Scientist: The target is a muconolactone isomerase domain-containing protein from Pseudomonadota.
Target sequence: MAHTTSMPATPTTKILAIGTFPPGTDMQLVQSILPTEVRETAQLYLGGAIDQWYSLQDQPGVVFILNMTDVSQAHEMLEELPLGKAHLMTFSLLPIGPLKPLSKLF
Starting antibody Fv, heavy chain (HC) and light chain (LC), each numbered sequentially: VH: EVQLVESGGGLVQPGGSLRLSCAASGYTFSDYIMHWVRQAPGKGLEWVGYNYAEYDYTNYNEKFKGRFTISSDKSKNTAYLQMNSLRAEDTAVYYCSRLIPRLGLDYWGQGTLVTVSS VL: DIQMTQSPSSLSASVGDRVTITCRASQAIRSYLAWYQQKPGKAPKLLIYSASTLQTGVPSRFSGSGSGTDFTLTISSLQPEDFATYYCQEDYTIFATFGQGTKVEIK

The two are predicted to dock like this:
């Protein structure tokens, strides 16, 4: 493959967000907040901001597929959730879209 | 127009007690974590602990556990730092400061001086 | 517990100098680092958050960089009002750990 060959761009259509807890996180405070966190997350789902949501299986944490394309706005939204406001959960956000190789079919 | 005003500092003898207050205004007090930070004369900033009023939750720098108690009164928009069994090394200016998650400690009070001396 | 180590502890500089202060975290904190300025007798003032974002009202001669464990505060052209003590603070955990401070003095 030539050095100058680039993959055709595809649009950002979703954001993958991964929420985890830093080592030493105050898990008693997390437990106190969880009922409110779950309610507010459900409201984001019902409002259409969250497309899919999952628990991490090997550690405490969540995965969201968001119906958003602006990483900064998505990060602000997630930081306004109770665990973000409490400075407990941290989020890694990745913009995602259609597989870039698929654009070569057309 | 966020304002934080500490009060309650003064001179106290070793072994004594003192309660500091941090009166907050200009924002929804219970929605944000309030930190206590102190600074001994000529020294750096040292984190003491925090209160999260919405969840009635506190935690402390391990150094101060057992001697200091942090609390709040949501009806008065006020955080408190109760200091017991005071020692000379507790002499410091005590600040309260509001945390905005990932945006740092954006507002600080003016500080209140606690002097522990015979 | 995360420990924050600043370097240098103090420095002397002249107006117009470029000043660089470093901060090292004992474990990775991503970009969750804040910088504060403190003048004698005053409360600390937030300068930079998220390692590189200037707080509203902070002059553009201040800049921050870094991620992970190594962070830098730069003053591109030191002004008379910039003689102060500077602190870094990890904003990754709720425990708000500060560096020991760097005093910037007039040469």
């Amino acid at each position: 493959m030539a050095h100058t060959t680039s993959m055709p761009a595809t649009p950002t259509t979703k954001i993958l967000a991964i929420g985890t807890f830093p080592p030493g996180t105050d898990m008693q405070l997390v437990q106190s907040i969880l009922p409110t966190e779950v309610r507010e997350t459900a409201q984001l789902y019902l409002g259409g901001a969250i497309d899919q949501w999952y628990s991490l299986q090997d550690q405490p944490g969540v995965v969201f597929i968001l119906n958003m394309t602006d990483v900064s706005q998505a990060h602000e939204m997630l930081e306004e959730l109770p665990l973000g406001k409490a400075h407990l959960m941290t989020f890694s956000l990745l913009p995602i879209g259609p597989l870039k190789p698929l654009s070569k079919l057309f | 127009e966020v304002q934080l005003v500490e009060s309650g500092g003064g001179l106290v003898q070793p072994g004594g007690s003192l309660r500091l207050s941090c009166a907050a205004s200009g924002y929804t007090f219970s929605d944000y974590i309030m930190h206590w930070v102190r600074q001994a004369p000529g020294k750096g900033l040292e984190w003491v602990g925090y209160n999260y009023a919405e969840y009635d939750y506190t935690n402390y720098n391990e150094k101060f556990k057992g001697r200091f108690t942090i609390s709040s009164d949501k009806s008065k928009n006020t955080a408190y730092l109760q200091m017991n069994s005071l020692r000379a090394e507790d002499t410091a200016v005590y600040y309260c400061s509001r945390l905005i998650p990932r945006l740092g400690l954006d507002y600080w009070g003016q500080g209140t001086l606690v002097t522990v001396s015979s | 517990d995360i420990q924050m180590t600043q370097s240098p502890s103090s420095l002397s500089a002249s107006v117009g100098d470029r000043v660089t202060i470093t901060c090292r975290a004992s474990q990775a904190i991503r970009s969750y680092l804040a910088w504060y300025q403190q003048k004698p007798g005053k409360a600390p003032k937030l300068l930079i958050y998220s390692a590189s974002t200037l707080q509203t009202g902070v002059p553009s001669r201040f800049s921050g960089s870094g991620s992970g464990t190594d962070f830098t505060l730069t003053i591109s052209s030191l002004q008379p009002e910039d003689f102060a003590t500077y602190y870094c603070q990890e904003d990754y955990t709720i425990f708000a750990t500060f560096g020991q401070g760097t005093k910037v003095e007039i040469k």
Everything we discuss, structures and effects alike, comes out of a structure prediction model; nobody has measured binding. First design: HC Y57L, in CDR-H2. Should it be considered a downgrade from the parent, the best design so far?

Colleague: Yes, a large downgrade, as predicted. In the parent, HC Tyr57 hydrogen-bonds to the target's Asp26 and packs against Asp26, Gln28 and Leu29. With leucine the model gives no pose reliable enough to read contacts from. A likely reason is that leucine is greasy and can't hydrogen-bond to Asp26. The parent stays.

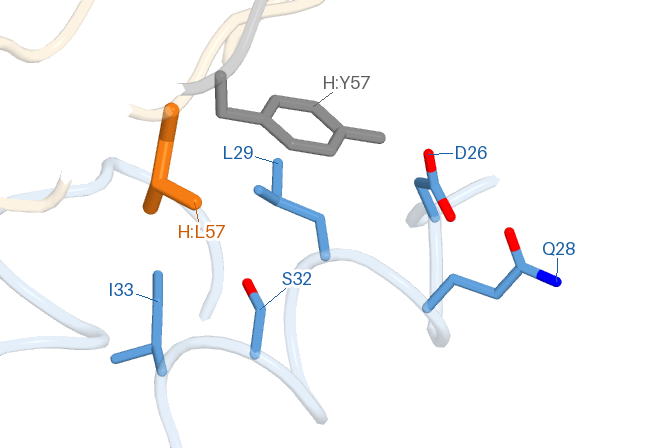
Close-up of HC Y57L, with the old side chain in gray, the new one in orange and target residues Asp26, Gln28, Leu29, Ser32 and Ile33 in blue. In every panel, a dashed line is a polar contact in that particular model; the discussion ignores those that don't recur across predictions.

Scientist: Next, two CDR-H2 mutations together, HC Y52S and HC N59S. Do they improve or worsen binding to the target?

Colleague: They worsen it, the model predicts. HC Tyr52 packs on the target's Ala86, and HC Asn59 hydrogen-bonds to Asp26. The new pose is again too uncertain to say what either serine does. Serine is much smaller than tyrosine, so lost packing may contribute, but the pair can't be separated here. The parent is unchanged.

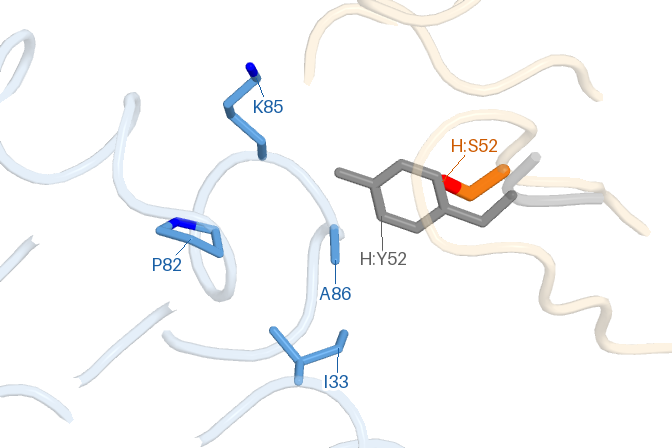
Close-up of HC Y52S, with target residues Ile33, Pro82, Lys85 and Ala86.

Scientist: HC M34L, in CDR-H1. Is that design likely to gain or lose affinity?

Colleague: Likely to gain affinity, according to the prediction. Yet residue 34 makes no lasting contact with the target either as methionine or as leucine, so the contacts don't explain the gain. Both side chains are greasy and similar in size, which makes this a conservative change. It becomes the new parent.

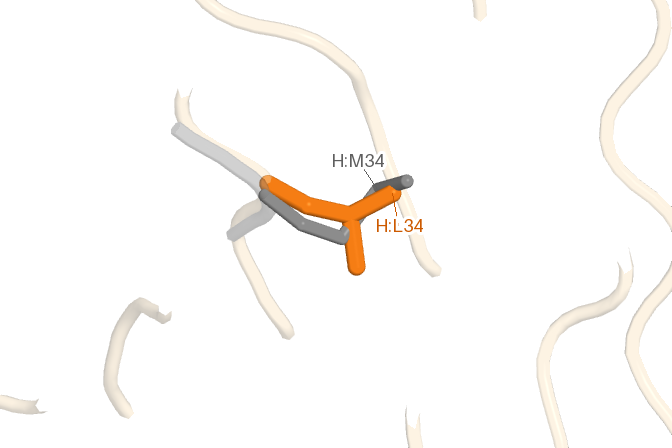
Close-up of HC M34L; no target residue is close enough to be drawn.

Scientist: Now HC Y52H in CDR-H2, combined with LC Y92I in CDR-L3. What's your best estimate: does the pair strengthen, weaken or preserve binding?

Colleague: It weakens binding substantially, by this computed estimate. In the parent, HC Tyr52 packs on the target's Leu29 and Ala86, while LC Tyr92 packs on Pro23. The model doesn't settle on a dependable pose for the variant. Both mutations remove a tyrosine's broad, partly greasy surface, which may be the problem, but neither can be blamed alone. The parent holds.

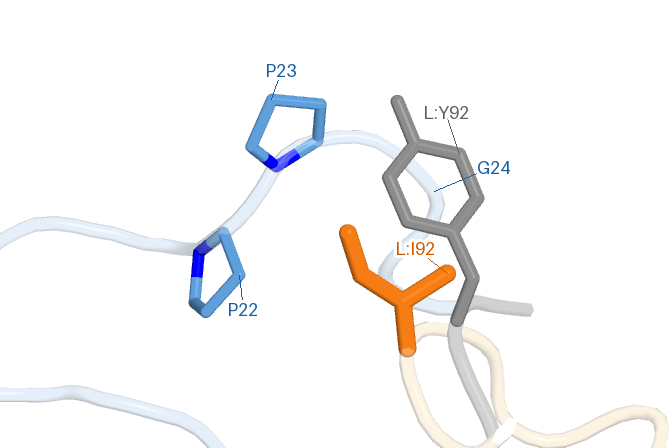
Close-up of LC Y92I, with target residues Pro22, Pro23 and Gly24.

Scientist: Here's a claim: with LC F95A, in CDR-L3, the design and the parent bind the target about equally. True or false?

Colleague: True, about equally, as modelled. LC Phe95 packs on the target's Asp26, and the much smaller alanine has no stable contact. Elsewhere, the side chain of HC Arg102 gains hydrogen bonds to His87 and the backbone of Met89, and LC Arg30 gains one to the backbone of Phe91. LC Tyr92 loses its packing on Pro23. The gains may offset the losses. The parent isn't replaced.

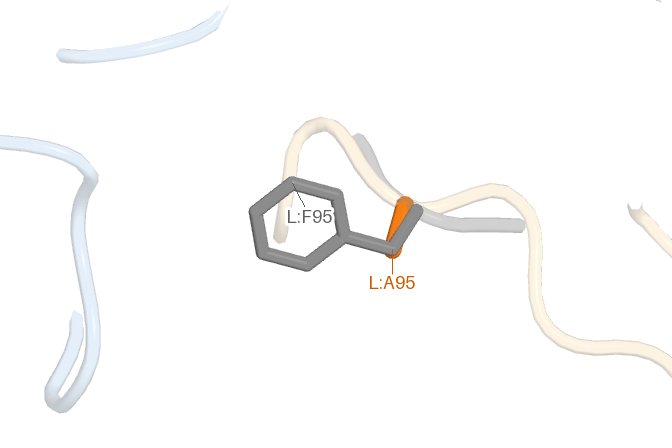
Close-up of LC F95A; no target residue is close enough to be drawn.

Scientist: Next, HC Y57H in CDR-H2 with HC R102K in CDR-H3. Is this design a downgrade from the parent?

Colleague: No, a predicted upgrade, and the new parent. HC His57 keeps the tyrosine's hydrogen bond to Asp26 and its packing on Asp26, Gln28 and Leu29. The visible change is at 102. The arginine only grazes the target's His87 and Thr90, whereas HC Lys102 forms a salt bridge with Glu79, packs on Glu79 and His87, and hydrogen-bonds to the backbone of Met89; its own backbone bonds to His87. Opposite charges suit that pairing with Glu79, though this design alone can't divide the credit between the two mutations.

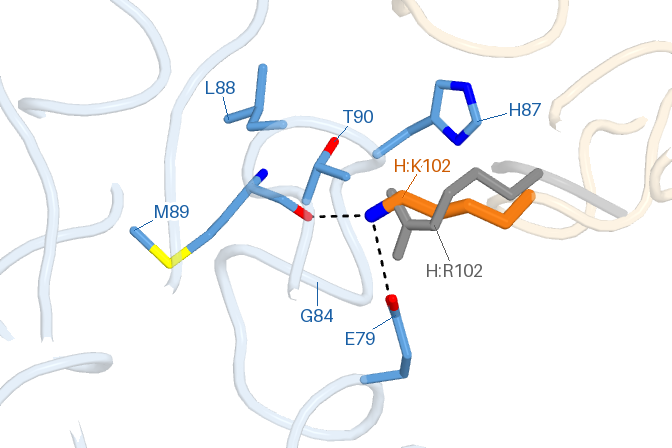
Close-up of HC R102K, with target residues Glu79, Gly84, His87, Leu88, Met89 and Thr90.

Scientist: HC Y55I, also in CDR-H2. Does it improve or worsen binding?

Colleague: It worsens it, by prediction. HC Tyr55 packs on the target's Leu29 and Ile33; isoleucine keeps only Ile33. Nearby, HC Tyr50 loses both its hydrogen bond to Asp26 and its packing on Leu29. Isoleucine is greasy enough for this patch, but it has neither the ring nor the hydroxyl of tyrosine. The parent stays.

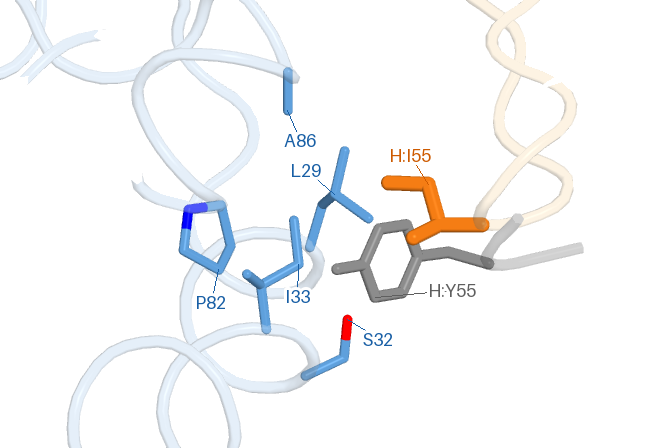
Close-up of HC Y55I, with target residues Leu29, Ser32, Ile33, Pro82 and Ala86.

Scientist: Then HC Y55F, which keeps the ring. Is it likely to gain or lose affinity?

Colleague: Likely to lose affinity, and by a wide margin in the prediction. HC Phe55 packs on the target's Ser32 and Ile33 but, like isoleucine, not on Leu29. HC Lys102 also loses its hydrogen bond to the backbone of Met89. Since both replacements lack the hydroxyl, that group may matter, although the parent shows no hydrogen bond from it to the target. Why phenylalanine fares worse than isoleucine isn't clear. The parent is kept.

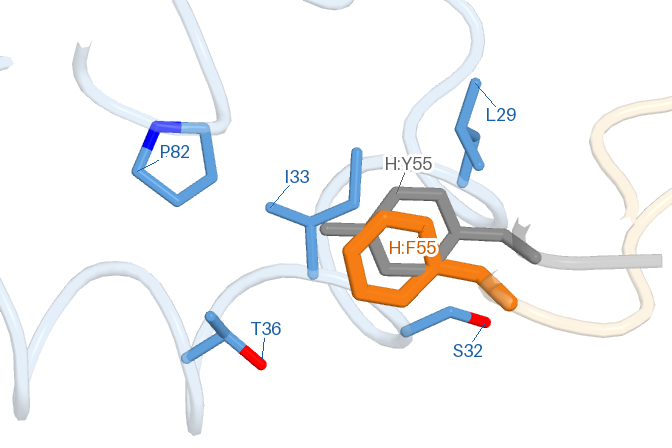
Close-up of HC Y55F, with target residues Leu29, Ser32, Ile33, Thr36 and Pro82.

Scientist: HC L103K, in CDR-H3. Would you estimate that it strengthens, weakens or preserves binding?

Colleague: It strengthens binding greatly, by this computed estimate, and becomes the new parent. Neither HC Leu103 nor HC Lys103 has a steady contact with the target, and the only listed change is that LC Arg30 stops packing on Thr90. The mutation swaps a greasy side chain for a charged one, but the contacts don't show why that helps.

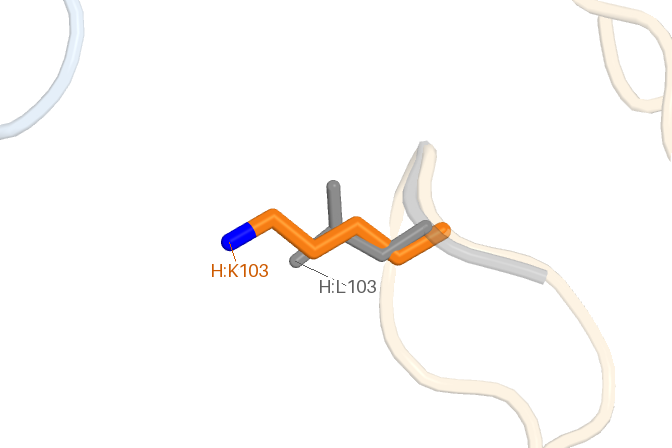
Close-up of HC L103K; no target residue is close enough to be drawn.

Scientist: Claim: with LC D91T, in CDR-L3, the design binds about as well as the parent. True or false?

Colleague: True, roughly equal in the prediction. LC Asp91 hydrogen-bonds to the target's His87 through both its backbone and its side chain. Threonine keeps the backbone bond and loses the other. That surviving bond may be enough to hold this spot. The parent doesn't change.

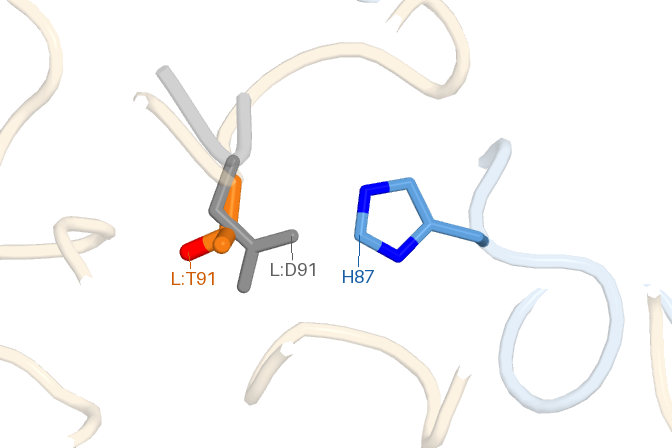
Close-up of LC D91T, with target residue His87.

Scientist: LC T93V, two positions along the same loop. A downgrade from the parent?

Colleague: Yes, a predicted downgrade. The backbone of LC Thr93 hydrogen-bonds to His87. With valine that bond disappears, and the side chain packs on the target's Pro22 instead. Valine still has a backbone that could bond, so the loop has probably shifted. The parent remains.

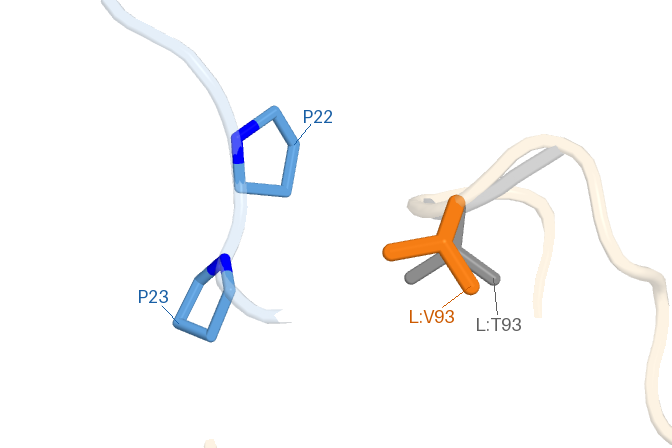
Close-up of LC T93V, with target residues Pro22 and Pro23.

Scientist: Two CDR-H3 mutations now, HC L99D and HC K102R. Do they improve or worsen binding?

Colleague: They worsen it severely, the model predicts. HC Leu99 packs on the target's His87; aspartate still does, and adds a hydrogen bond. HC Arg102 keeps the salt bridge with Glu79 and the bond to the backbone of Met89. The losses lie in CDR-H2, where HC Tyr55 leaves Leu29 and HC His57 gives up Asp26. Putting a negative charge in place of a greasy side chain at 99 may be costly, but this pair doesn't isolate it. The parent stands.

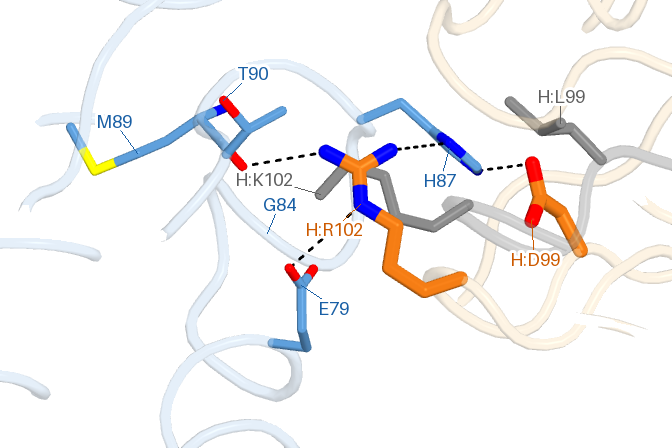
Close-up of HC K102R and L99D, with target residues Glu79, Gly84, His87, Met89 and Thr90.

Scientist: HC Y52G, alone this time. Likely to gain or lose affinity?

Colleague: Likely to lose a lot of affinity, as predicted. HC Tyr52 packs on the target's Leu29 and Ala86, and glycine, with no side chain to offer, has no steady contact. HC Tyr50 also loses its hold on Asp26 and Leu29. A new salt bridge from HC Asp31 to Lys85 doesn't appear to compensate. The parent is retained.

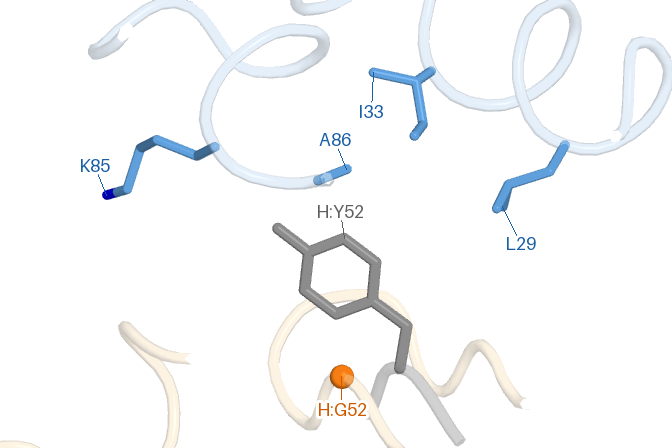
Close-up of HC Y52G, with target residues Leu29, Ile33, Lys85 and Ala86.

Scientist: And HC K102R by itself: does it strengthen, weaken or preserve binding?

Colleague: It weakens binding, by this modelled estimate. Arginine keeps the lysine's positive charge, its salt bridge with Glu79 and its bonds to His87 and Met89. Around it, though, HC Pro101 and the side chain of LC Asp91 lose contacts with His87, and LC Tyr32 swaps packing on Thr90 for hydrogen bonds to His75 and Glu79. The bulkier arginine may disturb its neighbours. The parent stays.

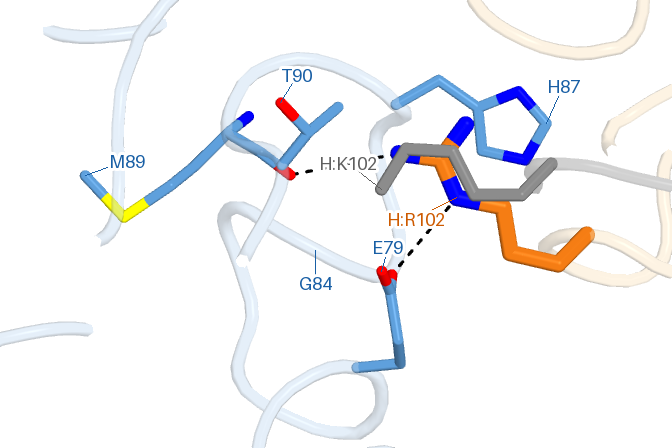
Close-up of HC K102R, with target residues Glu79, Gly84, His87, Met89 and Thr90.

Scientist: Claim: HC H57Y in CDR-H2 plus LC I94V in CDR-L3 gives a design that matches the parent. True or false?

Colleague: False; it is predicted to bind worse. HC Tyr57 keeps all the histidine's contacts and adds a hydrogen bond to the backbone of Leu29. LC Ile94 packs on the target's His87, while the slightly smaller valine has only glancing contacts. HC Tyr55, LC Arg30 and LC Tyr92 each lose a contact too. The shorter side chain at LC 94 may contribute, but the two mutations remain entangled. The parent is unchanged.

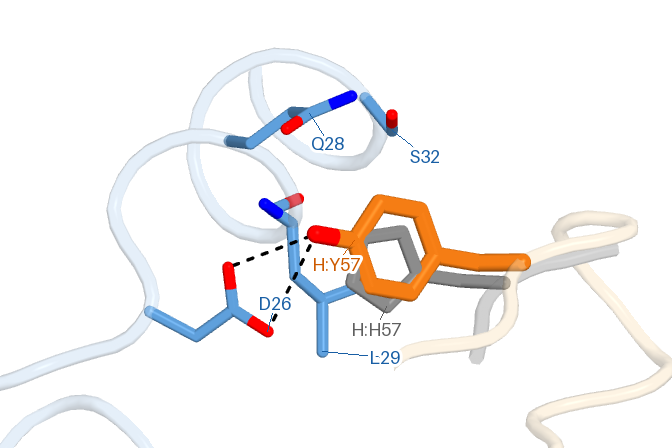
Close-up of HC H57Y, with target residues Asp26, Gln28, Leu29 and Ser32.

Scientist: HC P101K in CDR-H3 with LC Y92D in CDR-L3. Is this one a downgrade?

Colleague: Yes, a large one in the prediction. HC Pro101 packs on the target's Lys85 and His87; lysine gains a salt bridge with Glu80 but leaves His87. LC Tyr92 packs on Pro22 and Thr90, and aspartate touches the target only weakly. The backbones of HC Lys102 and LC Thr93 both lose their bonds to His87. Losing tyrosine's packing surface may hurt, but the blame can't be split. The parent survives.

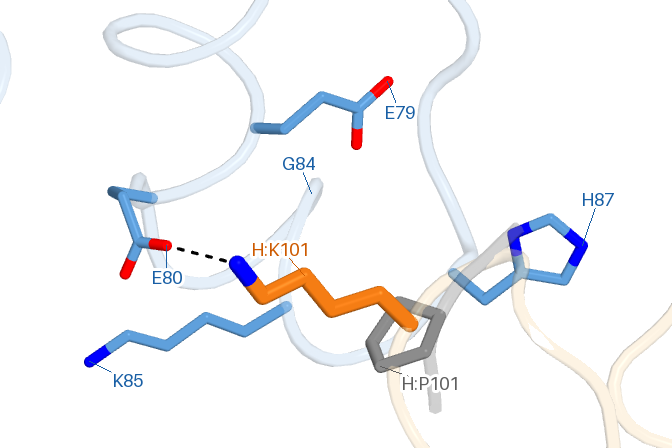
Close-up of HC P101K, with target residues Glu79, Glu80, Gly84, Lys85 and His87.

Scientist: So which design is best overall?

Colleague: The one carrying HC M34L, Y57H, R102K and L103K, predicted to bind far better than the start.
Final sequence: VH: EVQLVESGGGLVQPGGSLRLSCAASGYTFSDYILHWVRQAPGKGLEWVGYNYAEYDHTNYNEKFKGRFTISSDKSKNTAYLQMNSLRAEDTAVYYCSRLIPKKGLDYWGQGTLVTVSS VL: DIQMTQSPSSLSASVGDRVTITCRASQAIRSYLAWYQQKPGKAPKLLIYSASTLQTGVPSRFSGSGSGTDFTLTISSLQPEDFATYYCQEDYTIFATFGQGTKVEIK

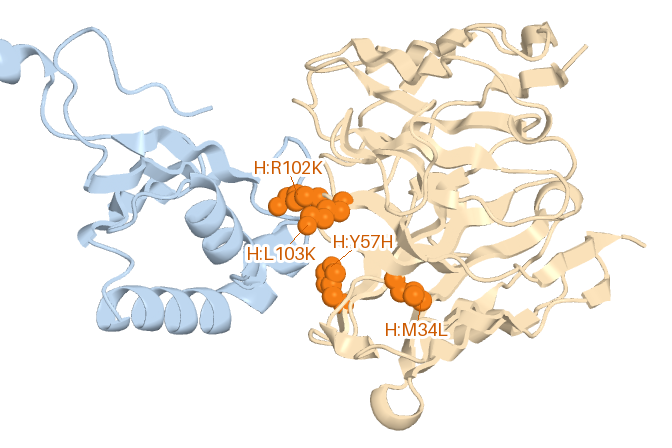
The whole final complex, target in pale blue and binder in pale orange, with side chains that differ from the start as orange spheres.

Scientist: What does this target want from a binder?

Colleague: The predictions favor a CDR-H2 rich in tyrosine over the target's Leu29, Ile33 and Ala86. Keep tyrosine at HC 52 and 55: glycine at 52, and isoleucine or phenylalanine at 55, each fail alone. At HC 57, choose a side chain that can hydrogen-bond to Asp26; histidine and tyrosine both do, while leucine is strongly disfavored. HC Asn59 also reaches Asp26, but it was only changed alongside 52.

In CDR-H3, lysine at HC 102 suits Glu79 and His87 better than arginine, so positive charge alone isn't enough. Leucine at 99 and proline at 101 look worth keeping, though their replacements were only tried in pairs. Leucine at HC 34 and lysine at HC 103 are favored for reasons the contacts don't reveal.

On the light chain, keep threonine at 93, where valine costs the backbone bond to His87. Positions 91 and 95 tolerate threonine and alanine respectively. Tyrosine at 92 and isoleucine at 94 are the cautious choices, since their replacements appear only in losing pairs. Above all, avoid trimming the CDR-H2 tyrosines, and don't count on a new salt bridge to repay lost packing.